Antibody Fv designs against cytochrome b-c1 complex subunit 6

A phenylalanine on one of the target's helices stood out at this site, because side chains from both VH and VL of the starting antibody Fv converged on its ring. The target was subunit 6 of the mitochondrial cytochrome b-c1 complex from Saccharomycetales yeast. All structures were computer models, and every effect on binding was predicted from them rather than measured.

Target sequence: MREECEKSESCHGYVHHFQECVERVQKEQEEEDYAHKAYKEDCVEEFFHLQHCINDCVAPKLFYKLK

Starting Fv: VH: QVQLVQSGAEVKKPGSSVKVSCKASGGSLIYYSIGWVRQAPGQGLEWVGSVLVHFGITNYARKFQGRVTITADKSSNIAYMELTSLRFEDTAVYYCARNDLFDPDGDPDRPPPAIKVWGQGTTVTVSS VL: QSALTQPPSASGSPGQSVTISCTGTYNDIGRSNGLSWYQQHAGKVPKLMIFEVNKRPSGVPDRFSGSKSGNTASLTVSGLQAEDEADYYCSSNINGLFGWVFGGGTKLTVL

The two are predicted to dock like this:
């Protein structure tokens, strides 16, 4: 059910954005001066957007299955 | 109730490798990470690395980058940590730890993950 | 990587309050609420006591509380009891979702 929503037209873009954010953050972590950076990007917001979209997609499908 | 069960104790020689398993049972959430935290005798907790199981995405502490590989098998709910080129200072208890990224007890707008479930620990001893 | 600084030890008498500090950087502590505290008795696995700075999991007594000011987090144990004697670690979620840093630990002694 959640995996179906990850591929949906409404949510697949959020999956992509999250994965891109992770790639950016992991590349930043490889920099020699990473420990001393004043600002370090994280992907919490991107994950929340993905989670919100998935939950909105799943909720109608769960209610439809309940009698 | 999620439970984490780890593989048994290992005794290894310097320069060899160890692979520790962590099997998760229970729970219904798919968005979680398995992290590996070690504790050398008389020392504190040290994060080694993690995998976000659903996406297969890993993050390693810089100290272990290049020596550690963390994997997960979604179908069996088993995560693995492999540490290579072992040294005497790698002697430690290695814990796996589960963090649910969607935590019903947390802030629904910003649920920064926390480790609610720990495995029992796997002792790895590096000696010649 | 950034280390979280804790005092190596703390002590108090039964019934008193003890506060353990945890100091880090803006990136590790100040910017987010991904700060947690773990209790570890000798020979046992760690146990989550506080998450999201000041929230308690089910089963953790309310005499354990947390707070944060700037880049310093605090764990306060009030009504100190003998079973509170343990090591305490702060931990922060670096890079958001699945990177961690731990403090060096504080040995709490109940006098």
């Amino acid at each position: 059910m959640r995996e179906e929503c990850e591929k949906s037209e409404s949510c697949h873009g959020y999956v992509h954005h999250f994965q891109e954010c992770v790639e950016r953050v992991q590349k930043e972590q490889e920099e020699e001066d990473y420990a001393h950076k004043a600002y370090k990007e994280d992907c919490v917001e991107e994950f929340f957007h993905l989670q919100h979209c998935i939950n909105d997609c799943v909720a109608p499908k769960l209610f439809y299955k309940l009698k | 109730q999620v439970q984490l069960v780890q593989s048994g104790a290992e005794v290894k020689k310097p320069g060899s490798s160890v692979k520790v398993s962590c099997k998760a049972s229970g729970g219904s959430l798919i968005y979680y990470s398995i992290g590996w935290v070690r504790q050398a005798p008389g020392q504190g907790l040290e994060w080694v690395g993690s995998v976000l199981v659903h996406f297969g995405i890993t993050n390693y502490a810089r100290k272990f980058q290049g020596r550690v590989t963390i994997t997960a098998d979604k179908s069996s709910n088993i995560a693995y940590m492999e540490l290579t080129s072992l040294r005497f200072e790698d002697t430690a208890v290695y814990y796996c730890a589960r963090n649910d990224l969607f935590d019903p007890d947390g802030d629904p707008d910003r649920p920064p993950p926390a480790i609610k479930v720990w495995g029992q620990g796997t002792t790895v001893t590096v000696s010649s | 990587q950034s280390a979280l600084t804790q005092p190596p030890s703390a002590s108090g008498s039964p019934g008193q309050s003890v506060t353990i500090s945890c100091t880090g950087t803006y990136n590790d502590i100040g910017r987010s609420n991904g700060l947690s505290w773990y209790q570890q008795h000798a020979g046992k696995v760690p146990k989550l006591m506080i998450f999201e700075v000041n929230k308690r999991p089910s089963g953790v007594p309310d005499r354990f509380s947390g707070s944060k000011s700037g880049n310093t987090a605090s764990l306060t144990v009030s009504g100190l009891q003998a079973e509170d004697e343990a090591d305490y670690y702060c931990s922060s979620n670096i890079n958001g979702l699945f990177g961690w840093v731990f403090g060096g630990g504080t040995k709490l002694t109940v006098l």

Numbering runs sequentially along each chain, and residues without a VH or VL label belong to the target. The central ring, Phe18, met VH Leu52, VH Phe55 and VL Leu97. Phe47 lay against VH Tyr31, VH Leu101 and VL Leu97, while VH Tyr31 and VH His54 hydrogen-bonded to Glu6. VL Asn27 and VL Arg31 held the target loop from Lys37 to Asp42.

Mutant 1. VH P113Y + VL L97I was predicted to stabilize the complex relative to the starting design. In CDR-H3, VH Pro113 had made no steady contact, and the tyrosine only grazed Val44 and Phe47. In CDR-L3, VL Leu97 had rested on Phe18 and Phe47, whereas isoleucine settled against Val22, Val25 and Cys43. Its branch near the backbone may have suited that nonpolar patch. VH Leu101 also gained a backbone hydrogen bond to Gln51, although VH Asn59 lost its bond to Gln29. Neither edit could be credited alone, and both were carried forward.

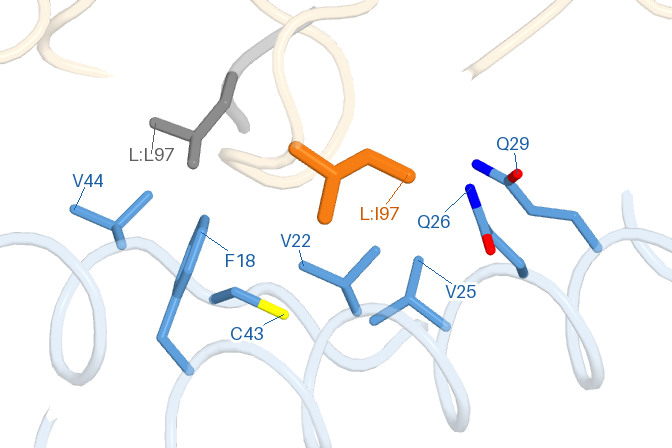
VL L97I among target Phe18, Val22, Val25 and Cys43, with the old side chain gray, the new one orange and target residues blue. Dashes in these pictures mark polar contacts in a single prediction; the text follows the consensus of the predictions, so the two can differ.

Mutant 2. VL N95S was predicted to destabilize the complex compared with the best design so far. The asparagine had packed against Val25 and Asp42 and hydrogen-bonded to Tyr34. Serine kept the Asp42 contact and a backbone bond with Cys43, and found the backbone of Glu41, but it was apparently too short to reach Val25 or Tyr34 in this pose. Asparagine was retained.

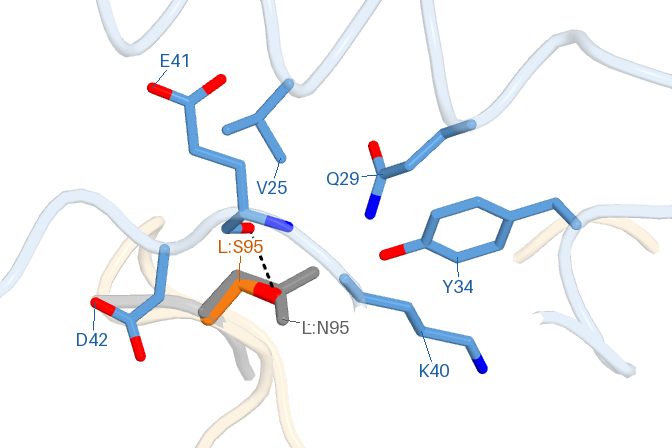
VL N95S with target Val25, Tyr34, Glu41 and Asp42.

Mutant 3. With VH Y31N + VL R31Y, the prediction was a less stable complex. VH Tyr31 had lain against Arg2 and Glu6 and bonded to the backbone of Arg2 and Glu3. VL Arg31 had formed a salt bridge with Asp42 and a hydrogen bond to the Lys40 backbone. Neither replacement made steady contact. The pair removed a broad ring on one side of the site and a complementary charge on the other, and either loss could have mattered. Both edits were dropped.

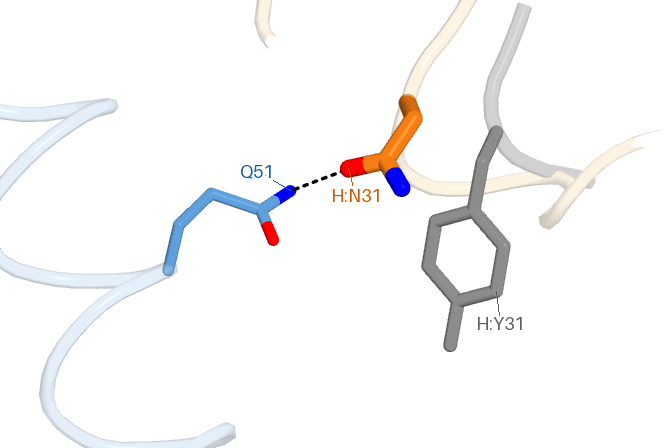
VH Y31N near target Gln51, with the old binder superimposed on the new pose.

Mutant 4. VH P104N + VL I97V was also predicted to destabilize the complex. VH Pro104 had touched Arg2 and Val58, but asparagine found no lasting partner and may have left CDR-H3 more flexible. Valine at VL 97, one carbon smaller than isoleucine, touched Phe18 instead of Val22, Val25 and Cys43. The backbone bond from VH Leu101 to Gln51 disappeared too, and the pair was discarded.

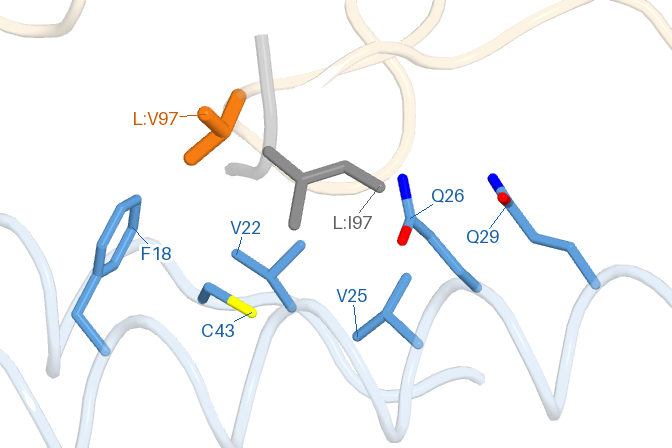
VL I97V with target Phe18, Val22, Val25 and Cys43.

Mutant 5. VH I57V + VH L101W lowered the predicted stability of the complex. Valine at VH 57 still met Val22. Tryptophan at VH 101 kept leucine's Phe47 contact and backbone bond to Gln51, and added packing against Gln51. However, neighbouring VH Phe102 lost Ile54 and VH Phe55 lost Gln19. The bulky indole may have disturbed its surroundings, though the contacts gave no clear cause. Neither edit was kept.

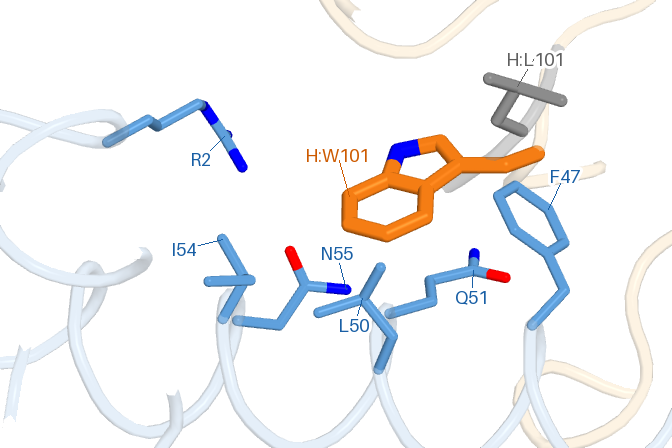
VH L101W beside target Phe47 and Gln51, with the old binder superimposed on the new pose.

Mutant 6. VH L29D + VH I30G was predicted to stabilize the complex. Neither original CDR-H1 side chain had steadily touched the target, and the replacements only brushed Arg2. The clearer changes lay elsewhere: VH Tyr31 gained Phe47 and Gln51, VH Phe102 moved from Gln51 to Phe48, and VH Leu101 lost its backbone bond. Glycine may have let the loop reseat its tyrosine, and aspartate may have been attracted to Arg2, but their effects were not separated. This mutant became the best design so far.

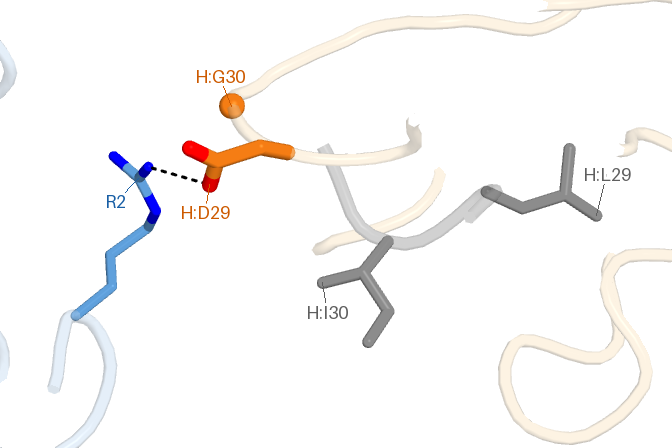
VH L29D + VH I30G near target Arg2, with the old binder superimposed on the new pose.

Mutant 7. VL N95S, tried on this new background, left the predicted stability about unchanged. Here the asparagine had only skimmed Val25 and the stretch from Glu41 to Cys43. Serine packed against Asp42 and bonded to its backbone, and VL Ile94 and VL Phe98 also reached Asp42. Shortening the side chain probably cost less than in mutant 2 because asparagine was doing less in this model. With no clear gain, the edit was not adopted.

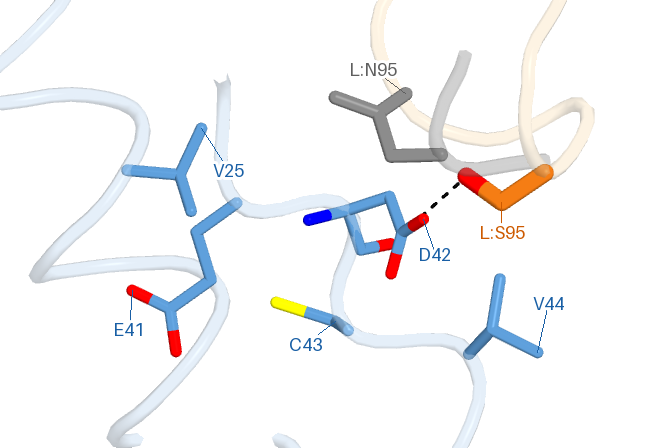
VL N95S with target Val25, Glu41, Asp42 and Cys43.

Mutant 8. VH L101I + VL R31F was predicted to destabilize the complex severely. Isoleucine at VH 101 met Phe47 as leucine had. Phenylalanine at VL 31, however, scarcely reached Asp42, giving up arginine's salt bridge and its hydrogen bonds to Tyr39 and the Lys40 backbone. Nearby VL Asn27 also let go of the backbone of Lys37 and Ala38. A ring with neither charge nor hydrogen-bond donors seemed a poor match for this polar loop, although a cost from the isoleucine could not be excluded. Both edits were rejected.

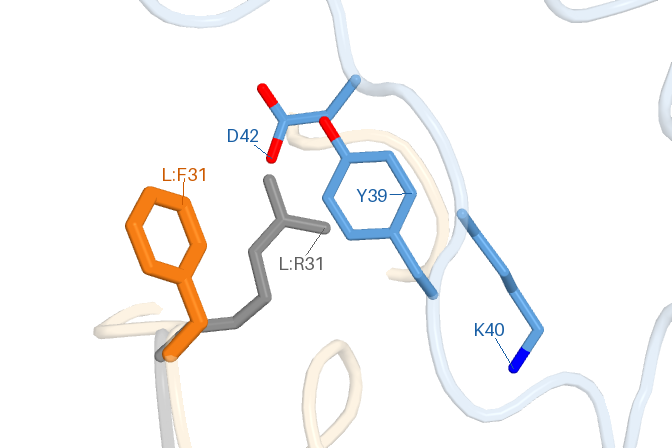
VL R31F facing target Tyr39, Lys40 and Asp42.

Mutant 9. VH P111V made the modelled complex less stable. Neither residue steadily touched the target, so the contacts did not explain the result. Proline may have helped to shape CDR-H3, and it stayed in place.

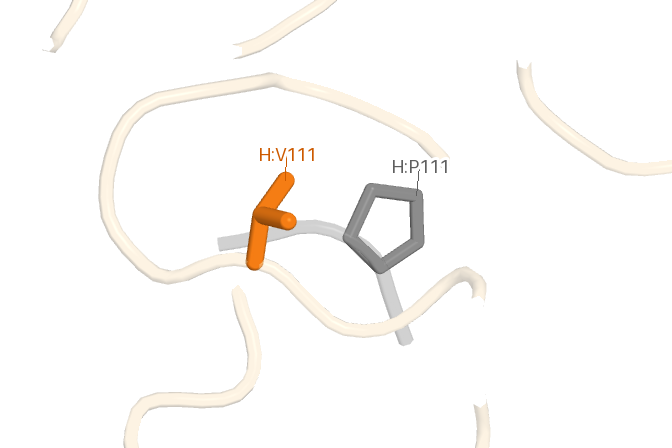
VH P111V, with the old binder superimposed on the new pose and no target residue close enough to draw.

Mutant 10. For VH N59L + VL R31Y, the models predicted destabilization. VH Asn59 had only grazed Gln26 and Gln29, whereas leucine packed against Val25 and Gln26. Tyrosine at VL 31 lost arginine's salt bridge and hydrogen bonds and made only faint contact with Asp42. The pose shifted, taking VH Phe55 off Phe18 and breaking the backbone bond from VH Thr58 to Gln26. The added nonpolar contact apparently did not offset these losses, and the pair was set aside.

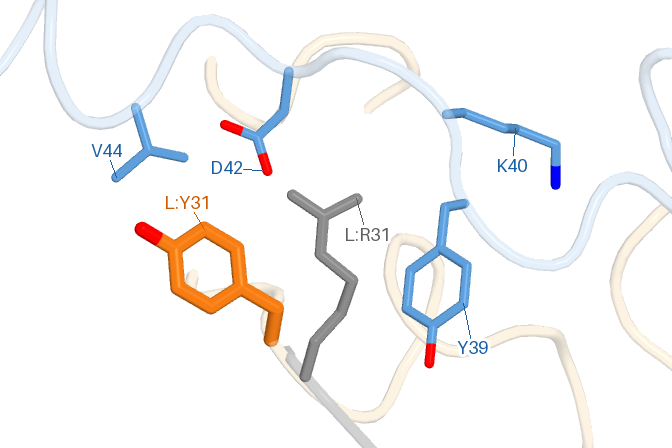
VL R31Y with target Tyr39, Lys40, Asp42 and Val44.

Mutant 11. VH Y31H + VH L101H was predicted to destabilize the complex. Histidine at VH 31 kept tyrosine's bond to Glu6 and its packing on Phe47 and Gln51, and added a bond to Gln51, but no longer reached Arg2. Histidine at VH 101 still touched Phe47, though a polar ring was probably a poorer partner for it than leucine. Further along CDR-H3, VH Asp103 and VH Asp105 lost their hydrogen bonds to Asn55. Neither histidine was kept.

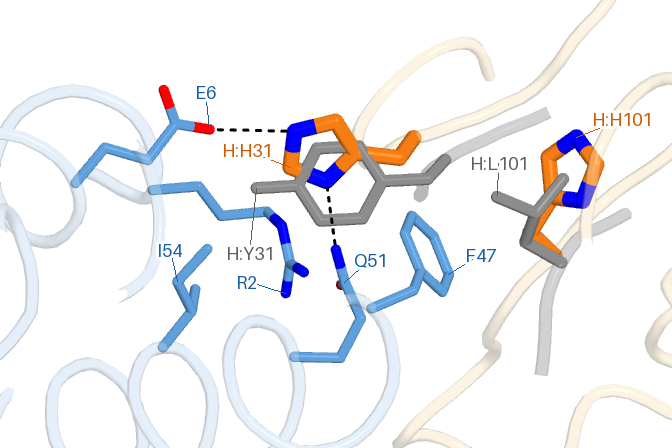
VH Y31H + VH L101H with target Arg2, Glu6, Phe47 and Gln51.

Mutant 12. VH L52V + VL R31K had little effect on predicted stability. The shorter valine at VH 52 lost Phe18, and lysine at VL 31 lost Tyr39. Unlike the aromatic replacements, lysine preserved the Asp42 salt bridge and the bond to the Lys40 backbone, which suggested that a long, positively charged donor was the main need there. VH Leu101 regained its backbone bond to Gln51, perhaps offsetting some lost packing. The best design so far was unchanged.

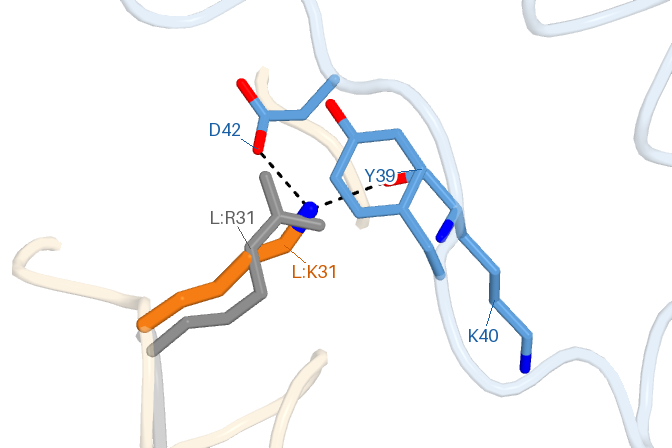
VL R31K facing target Tyr39, Lys40 and Asp42.

Mutant 13. VH H54D was predicted to stabilize the complex. The CDR-H2 histidine had packed against Glu6 and hydrogen-bonded to it, while aspartate instead formed a salt bridge with Arg2. VH Tyr31 also gained Ile54, and VL Ile97 met Cys43 in place of Phe18, although VH Ile57 and VL Phe98 left Val22. The gain belonged to this single edit, and the new charge pair was its likeliest source. The aspartate was carried forward.

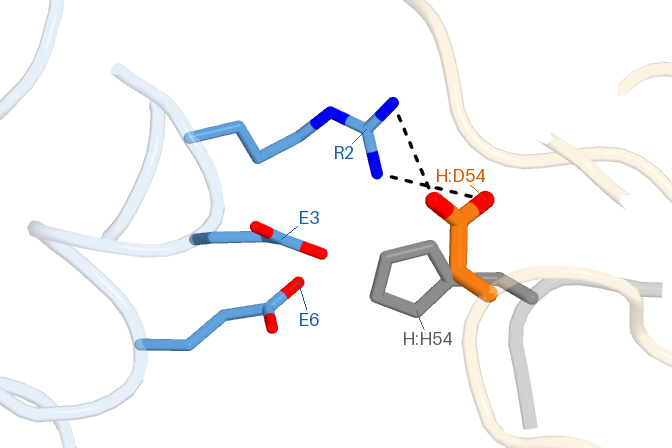
VH H54D with target Arg2, Glu3 and Glu6.

Mutant 14. VH D103T + VL G96L gave a complex predicted to be less stable. VH Asp103 had packed against Gln51 and bonded to Asn55, but threonine made no steady contact. VH Pro104 also lost Gln51, and VH Asp105 lost Asn55. Leucine at VL 96 packed against Val44, which glycine had only skimmed. That gain seemed too small to repay the loosening of CDR-H3, and replacing glycine may itself have strained CDR-L3. The pair was dropped.

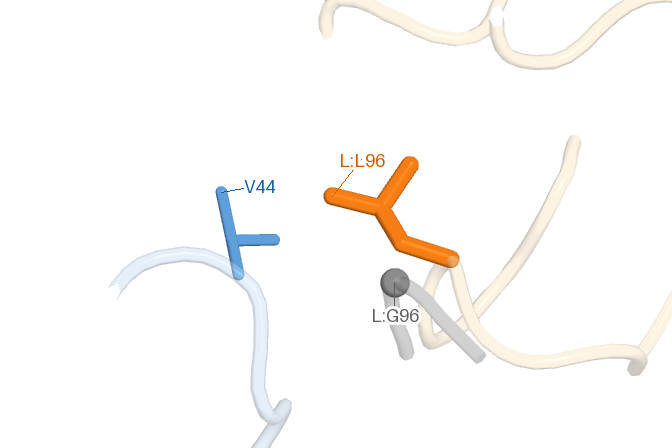
VL G96L beside target Val44.

Mutant 15. VH F55Y + VL I97V was predicted to destabilize the complex sharply. VH Phe55 had rested on Glu6 and Phe18, and VL Ile97 on Cys43. The mutant could not be placed on the target reliably, so its contacts were unknown. An added hydroxyl may have fitted poorly near Phe18, and valine at VL 97 had also featured in mutant 4, but neither edit was tested alone. Both were rejected.

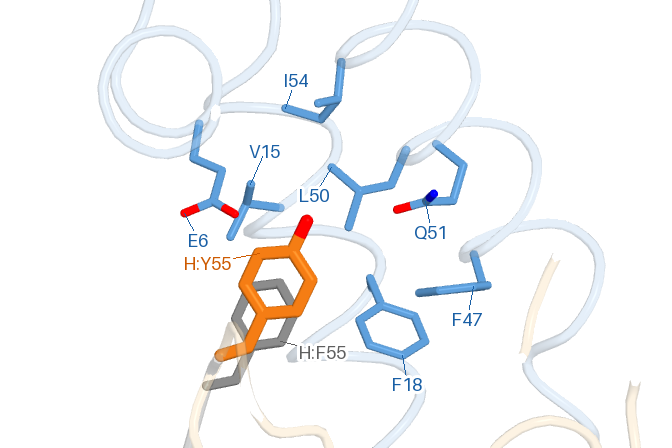
VH F55Y in an uncertain pose, with target Glu6, Val15, Phe18 and Phe47.

The best design overall was mutant 13, carrying VH L29D + VH I30G + VH H54D + VH P113Y + VL L97I. It was predicted to form a far more stable complex than the starting Fv, with moderate confidence in its interface.

Final Fv: VH: QVQLVQSGAEVKKPGSSVKVSCKASGGSDGYYSIGWVRQAPGQGLEWVGSVLVDFGITNYARKFQGRVTITADKSSNIAYMELTSLRFEDTAVYYCARNDLFDPDGDPDRPPYAIKVWGQGTTVTVSS VL: QSALTQPPSASGSPGQSVTISCTGTYNDIGRSNGLSWYQQHAGKVPKLMIFEVNKRPSGVPDRFSGSKSGNTASLTVSGLQAEDEADYYCSSNINGIFGWVFGGGTKLTVL

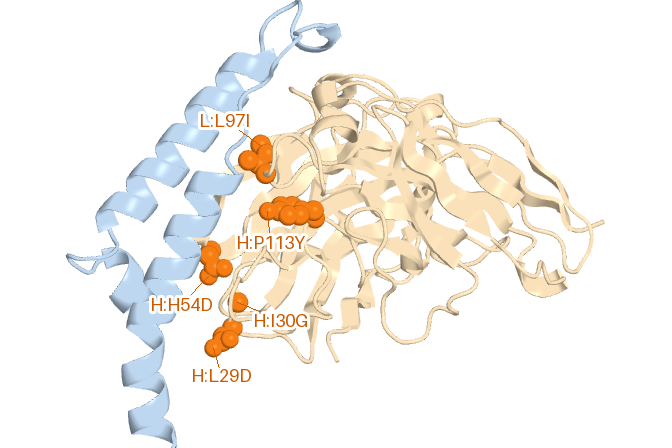
The whole final complex, with the target pale blue, the binder pale orange and side chains that differ from the start shown as orange spheres.

The predictions favored nonpolar side chains over the target's hydrophobic centre: VH Leu52 and VH Phe55 on Phe18, VH Leu101 on Phe47, VH Phe102 on Phe48, and VL Ile97 by Cys43. VH Tyr31 provided a broad ring stretching from Arg2 to Ile54, with a hydrogen bond to Glu6. At the edges, the models favored complementary charges, with aspartate at VH 54 for Arg2 and arginine, or possibly lysine, at VL 31 for Asp42. Polar side chains supplied the rest, with VH Asp103 and VH Asp105 bonding to Asn55, VL Asn27 to the loop backbone and VL Asn95 to Tyr34.

The predictions argued against replacing VH Pro111, despite its lack of contacts, and showed no benefit from serine at VL 95. On the weaker evidence of paired edits, they also disfavored aromatic rings at VL 31, smaller residues at VH 31 or VL 97, tyrosine at VH 55, and replacing VH Leu101, VH Asp103 or VH Pro104.